# Designing an antibody against XisI protein

Target, XisI protein from Cyanobacteriota: MDKLTQYREAVQKLLSQYASDDHSDDQVEVQLIFDVDRDHYQWMNVGWQGFDRVYRCIIHIDIKDGKIWIQQNLTDQNPAEELIKMGVAREDIVLGLQPPYKRPYTDYGVA

Starting antibody Fv, with VH and VL each numbered sequentially: VH: EVTLKESGPALVKPTQTLTLTCTFSGFSIRYPNFQAGWIRQPPGKALEWLANILAGNLKVYNPSLKNRLTISKDTSKNQVVLTMTNMDPVDTATYYCARQGIDEFDVWGQGTMVTVSS VL: DIQMTQSPSSLSASVGDRVTITCLASEDIYNRLAWYQQKPGKAPKLLIYAADKLESGVPSRFSGSGSGTDYTLTISSLQPEDFATYYCQQGFTLSLTFGGGTKVEIK

Nothing here is measured experimentally; structures and binding effects are all computational predictions.

## 1. VH D103Q

Q: With VH D103Q in CDR-H3, would the binder hold the target more firmly?

A: No, it is predicted to hold far less firmly. VH D103 hydrogen-bonds to target Y101, whereas the glutamine mutant cannot be placed reliably on the target. Aspartate's charge or shorter reach may matter beside the positive target K102. The starting design remains the running best.

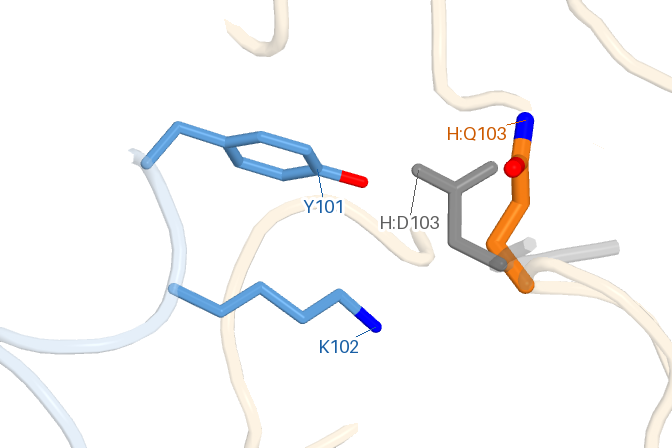
VH D103Q with target Y101 and K102; close-ups show the old side chain in gray, the new one in orange and target residues in blue. Throughout, dashed lines are the polar contacts of just the one model drawn; the description keeps to bonds found in a majority of the models.

## 2. VH D103Y

Q: Does VH D103Y weaken or strengthen binding?

A: It weakens predicted binding. Tyrosine only grazes target Y101 and K102, giving up aspartate's hydrogen bond. Nearby bonds rearrange: VL R32 and VL T93 lose theirs, VL G91 switches from target K102 to Y101, and VH I102 gains one to target K102. Both replacements suggest that a small acidic residue suits this spot, and VH D103 stays.

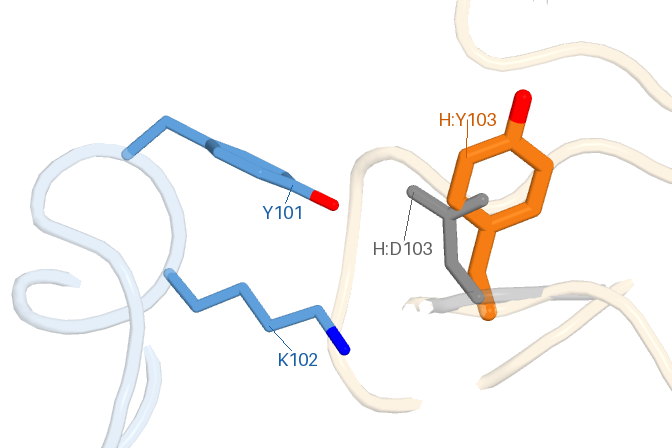
VH D103Y with target Y101 and K102.

## 3. VH Q35N

Q: Consider VH Q35N in CDR-H1. Does it raise, lower or preserve binding?

A: It raises predicted binding. Glutamine brushes target Q98, while asparagine, the same amide on a shorter stem, makes no lasting contact with the target. The contacts do not explain the gain. This mutant becomes the running best.

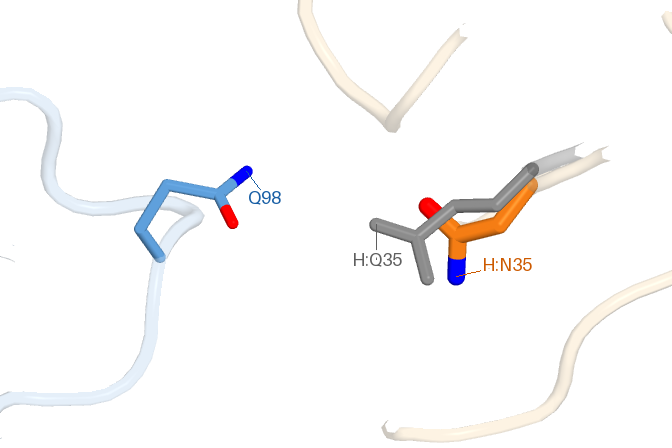
VH Q35N with target Q98.

## 4. VH N33R

Q: Would you expect VH N33R in CDR-H1 to help the binder engage the target?

A: No, modelled engagement seems unaffected. Asparagine only skims target L97, and arginine finds no stable partner, so little appears to be lost or gained. The replacement is not carried forward.

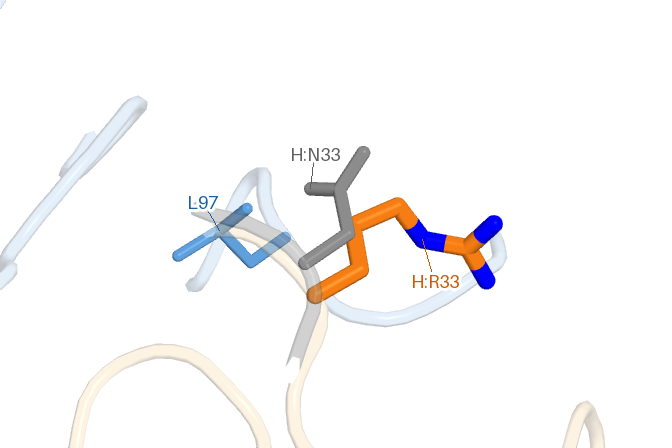
VH N33R with target L97.

## 5. VL R32Y and VL T93H

Q: Do VL R32Y in CDR-L1 and VL T93H in CDR-L3 together reduce binding?

A: Yes, predicted binding falls sharply. The new rings still rest against target Y101 and Y105, respectively, but VL R32's hydrogen bond to target Y101 and VL T93's backbone bond to target K102 disappear. A new salt bridge from VH D103 to target K102 does not rescue the mutant. Rigid rings may fit poorly here, though neither replacement can be blamed alone. Both are dropped.

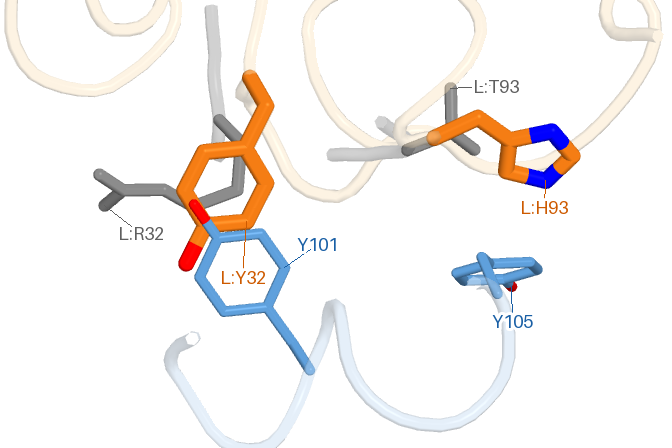
VL R32Y and VL T93H with target Y101 and Y105.

## 6. VH N57D

Q: With VH N57D in CDR-H2, would the binder grip the target more firmly?

A: No, the computed grip is weaker. Asparagine lies against target D76 and hydrogen-bonds to its backbone; aspartate only grazes target N73, D76, Q77 and N78. Although similar in shape, aspartate lacks the amide's hydrogen-bond donor and brings negative charge toward an acidic residue. Either could explain the loss. VH N57 stays.

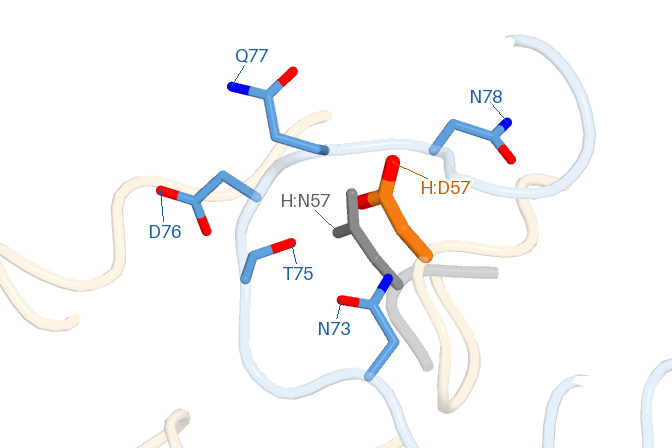
VH N57D with target N73, T75, D76, Q77 and N78.

## 7. VH L58I

Q: Consider VH L58I in CDR-H2. Does it raise, lower or preserve binding?

A: It lowers predicted binding. Leucine fits against target L95 and Q98, but isoleucine keeps only the L95 contact. Branching closer to the backbone probably puts the same hydrophobic bulk in a less useful place. Elsewhere, target K102 gains a salt bridge to VH D103 and loses its backbone bond with VL T93. The running best is unchanged.

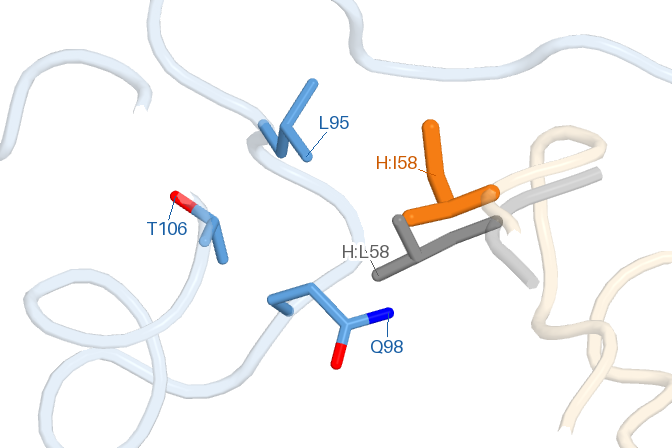
VH L58I with target L95, Q98 and T106.

## 8. VH I102L

Q: Would you expect VH I102L in CDR-H3 to help engagement?

A: No, predicted engagement is about the same. Isoleucine lightly touches target Y101 and K102, while leucine settles against target P99 and Y101. Closer packing does not always bring a benefit, and the replacement is not kept.

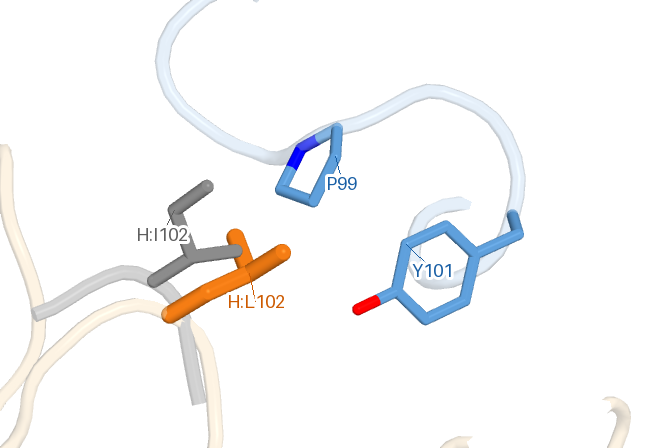
VH I102L with target P99 and Y101.

## 9. VL G91R and VL F92V

Q: Do VL G91R and VL F92V, neighbours in CDR-L3, reduce binding?

A: Yes, the predicted reduction is large. VL G91 makes a backbone hydrogen bond to target K102, and VL F92 lies against target Y101 and Y105. The mutant has no dependable bound structure, so its contacts are unknown. Arginine may crowd a site suited to glycine, and valine may be too short for the tyrosines, but the effects cannot be separated. Neither is kept.

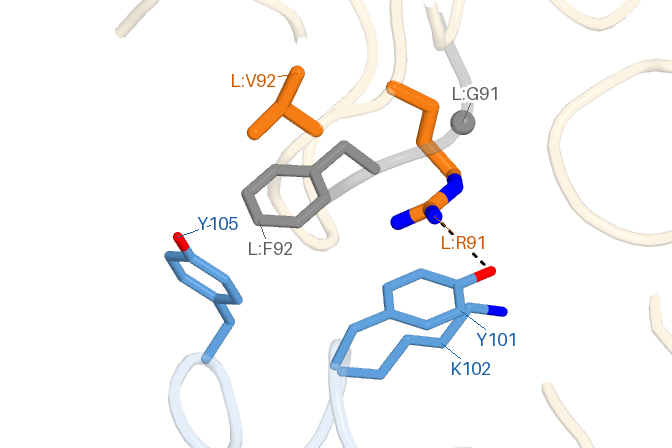
VL G91R and VL F92V with target Y101, K102 and Y105.

## 10. VH L54W and VL R32G

Q: Does pairing VH L54W in CDR-H2 with VL R32G weaken or strengthen binding?

A: It weakens modelled binding. Where leucine brushes target Q98, the larger tryptophan reaches target K102, which also gains a salt bridge to VH D103 and a backbone bond with VL F92. Glycine, however, loses both arginine's packing and its hydrogen bond with target Y101. That loss may outweigh the gains, although neither replacement is tested alone. The running best stands.

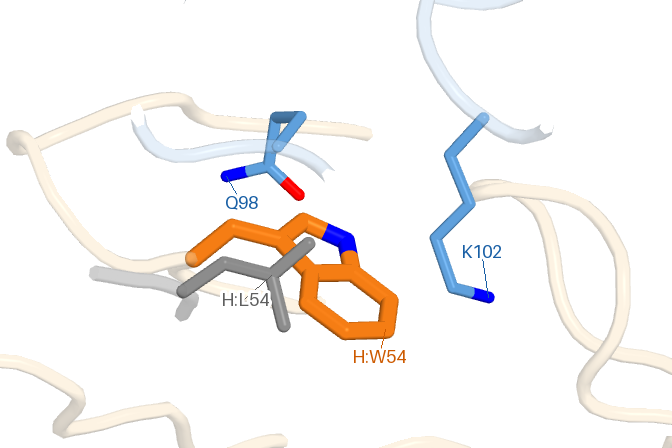
VH L54W with target Q98 and K102.

## 11. VH N57S and VL L94Y

Q: With VH N57S and the CDR-L3 replacement VL L94Y, would the binder hold on more firmly?

A: No, less firmly, according to the prediction. Serine bonds to the backbone of target T75 instead of D76 and lacks asparagine's packing. Tyrosine keeps leucine's contacts with target K102, Y105 and T106, adding packing and a hydrogen bond at target Q98. Yet VL R32 lets go of target Y101, and VL T93 loses its backbone bond to target K102. The local gains seem to come at the expense of the wider fit, and both replacements are dropped.

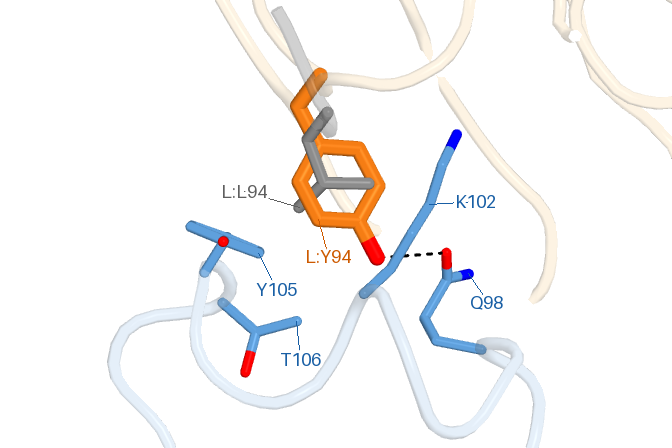
VL L94Y with target Q98, K102, Y105 and T106.

## 12. VL R32K and VL F92L

Q: Do VL R32K and VL F92L together weaken or strengthen binding?

A: They strengthen predicted binding. Lysine stays against target Y101 without arginine's hydrogen bond, and leucine keeps phenylalanine's contact with target Y105 but not Y101. VH D103 now packs against target Y101 and forms a salt bridge with target K102.

The slimmer side chains may give CDR-H3 room to settle. The salt bridge alone is an unlikely explanation, since it also appears in mutants that fare worse. Both replacements join VH Q35N in the running best, and the credit belongs to the pair.

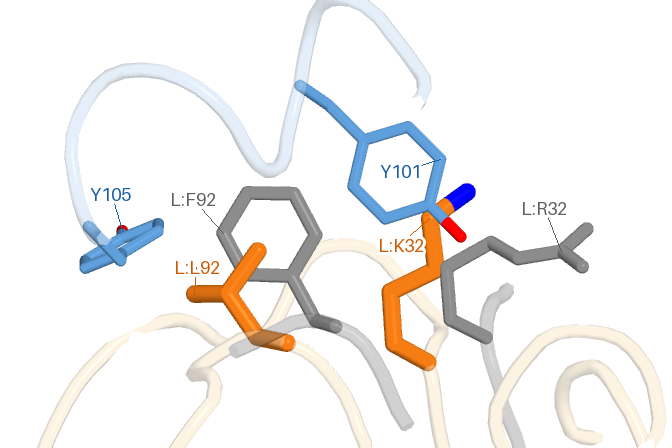
VL R32K and VL F92L with target Y101 and Y105.

## 13. VL T93F

Q: Consider VL T93F. Does it raise, lower or preserve binding?

A: It lowers computed binding. Threonine and phenylalanine both lie against target Y105, and VH A55 even gains a backbone bond to target Q98, so the contacts leave the decline unexplained. Together with the earlier histidine mutant, it hints that rings suit this position poorly. VL T93 stays.

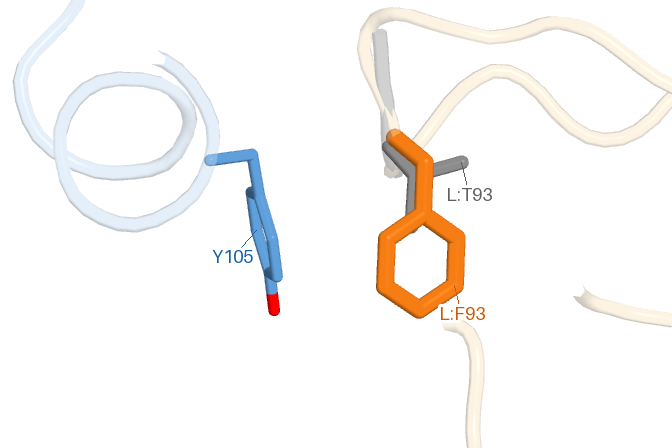
VL T93F with target Y105.

## 14. VH I102T

Q: Would you expect VH I102T to help the binder engage the target?

A: No, predicted engagement hardly changes. The smaller, more polar threonine skims target Y101 and K102 just as isoleucine does. With leucine also neutral, this side chain seems to contribute little. The running best keeps isoleucine.

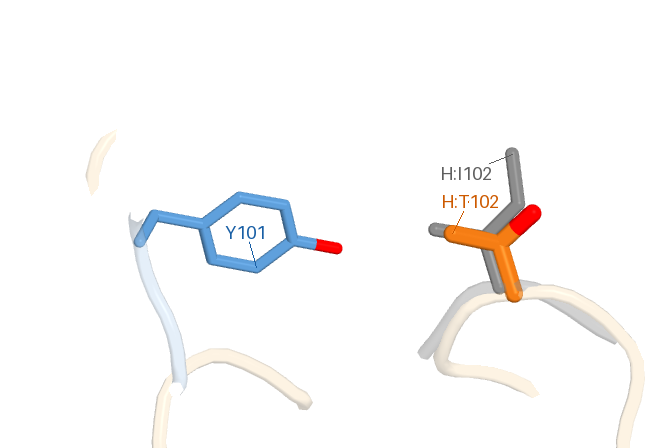
VH I102T with target Y101.

## 15. VH P32T

Q: Does VH P32T in CDR-H1 reduce binding?

A: No, it increases predicted binding. Proline grazes target Q72, L74 and L97, and threonine only L74. Next door, however, VH Y31 gains packing against target R56 and I58, while VH R30 no longer sits close to the like-charged target R56. Removing proline's backbone constraint may let the loop seat its tyrosine and ease that repulsion. This mutant becomes the running best.

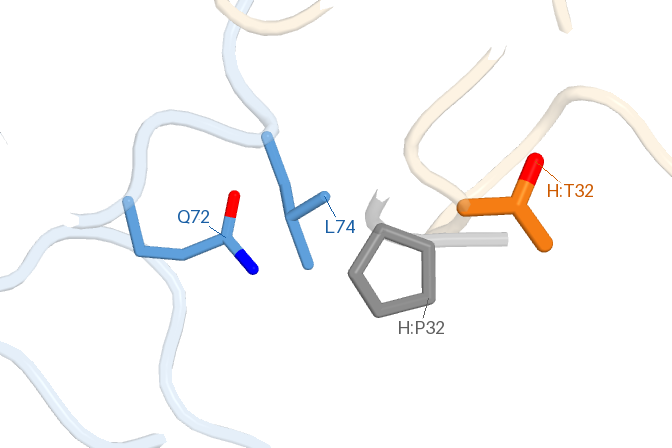
VH P32T with target Q72 and L74.

## 16. VL E55Q and VL L92M

Q: With VL E55Q in CDR-L2 and VL L92M, would the binder hold the target more firmly?

A: No, it is predicted to hold about as firmly as before. VL position 55 has no persistent target contact, whether charged or neutral. Methionine trades leucine's packing against target Y105 for target Y101, plausibly an even exchange. Neither replacement is kept.

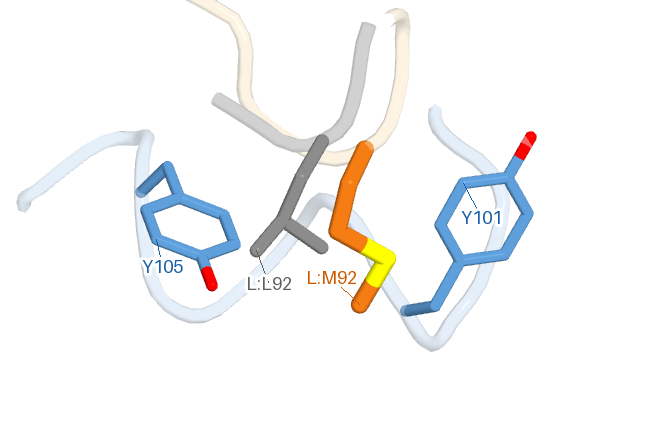
VL L92M with target Y101 and Y105.

## The overall best design

The best design carries VH P32T, VH Q35N, VL R32K and VL F92L. It is predicted to bind far better than the starting design, and its interface is modelled with confidence.

Final sequence: VH: EVTLKESGPALVKPTQTLTLTCTFSGFSIRYTNFNAGWIRQPPGKALEWLANILAGNLKVYNPSLKNRLTISKDTSKNQVVLTMTNMDPVDTATYYCARQGIDEFDVWGQGTMVTVSS VL: DIQMTQSPSSLSASVGDRVTITCLASEDIYNKLAWYQQKPGKAPKLLIYAADKLESGVPSRFSGSGSGTDYTLTISSLQPEDFATYYCQQGLTLSLTFGGGTKVEIK

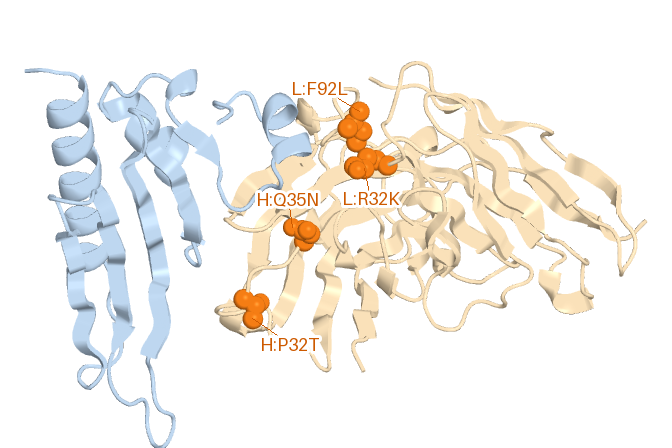
The whole final complex, with the target in pale blue, the binder in pale orange and side chains that differ from the start as orange spheres.

## What XisI wants from a binder

At the target's helical patch of Y101, K102, Y105 and T106, the predictions favor a short acid, VH D103, which bonds to both target Y101 and K102. Around it they favor non-aromatic side chains: VL K32 against target Y101, VL L92 and T93 against target Y105, and VL L94 across target K102, Y105 and T106. VL G91 supplies a backbone bond and probably needs to stay small.

Along the target's strands and loops, they favor a neutral amide, VH N57, for the backbone of target D76 and Q77, and leucine's shape at VH 58 for target L95 and Q98. The small VH A55 and G56 meet target L97 and N73, respectively. In CDR-H1, VH T32 and N35 are preferred despite little direct contact, while VH Y31 covers target R56, I58 and L74, and VH N33 hydrogen-bonds to target Q72.

The predictions argue against glutamine or tyrosine at VH 103, aspartate at VH 57, isoleucine at VH 58 and phenylalanine at VL 93. Paired replacements also cast doubt, less directly, on tyrosine or glycine at VL 32, serine at VH 57, valine at VL 92, and added bulk at VH 54, VL 91 or VL 94.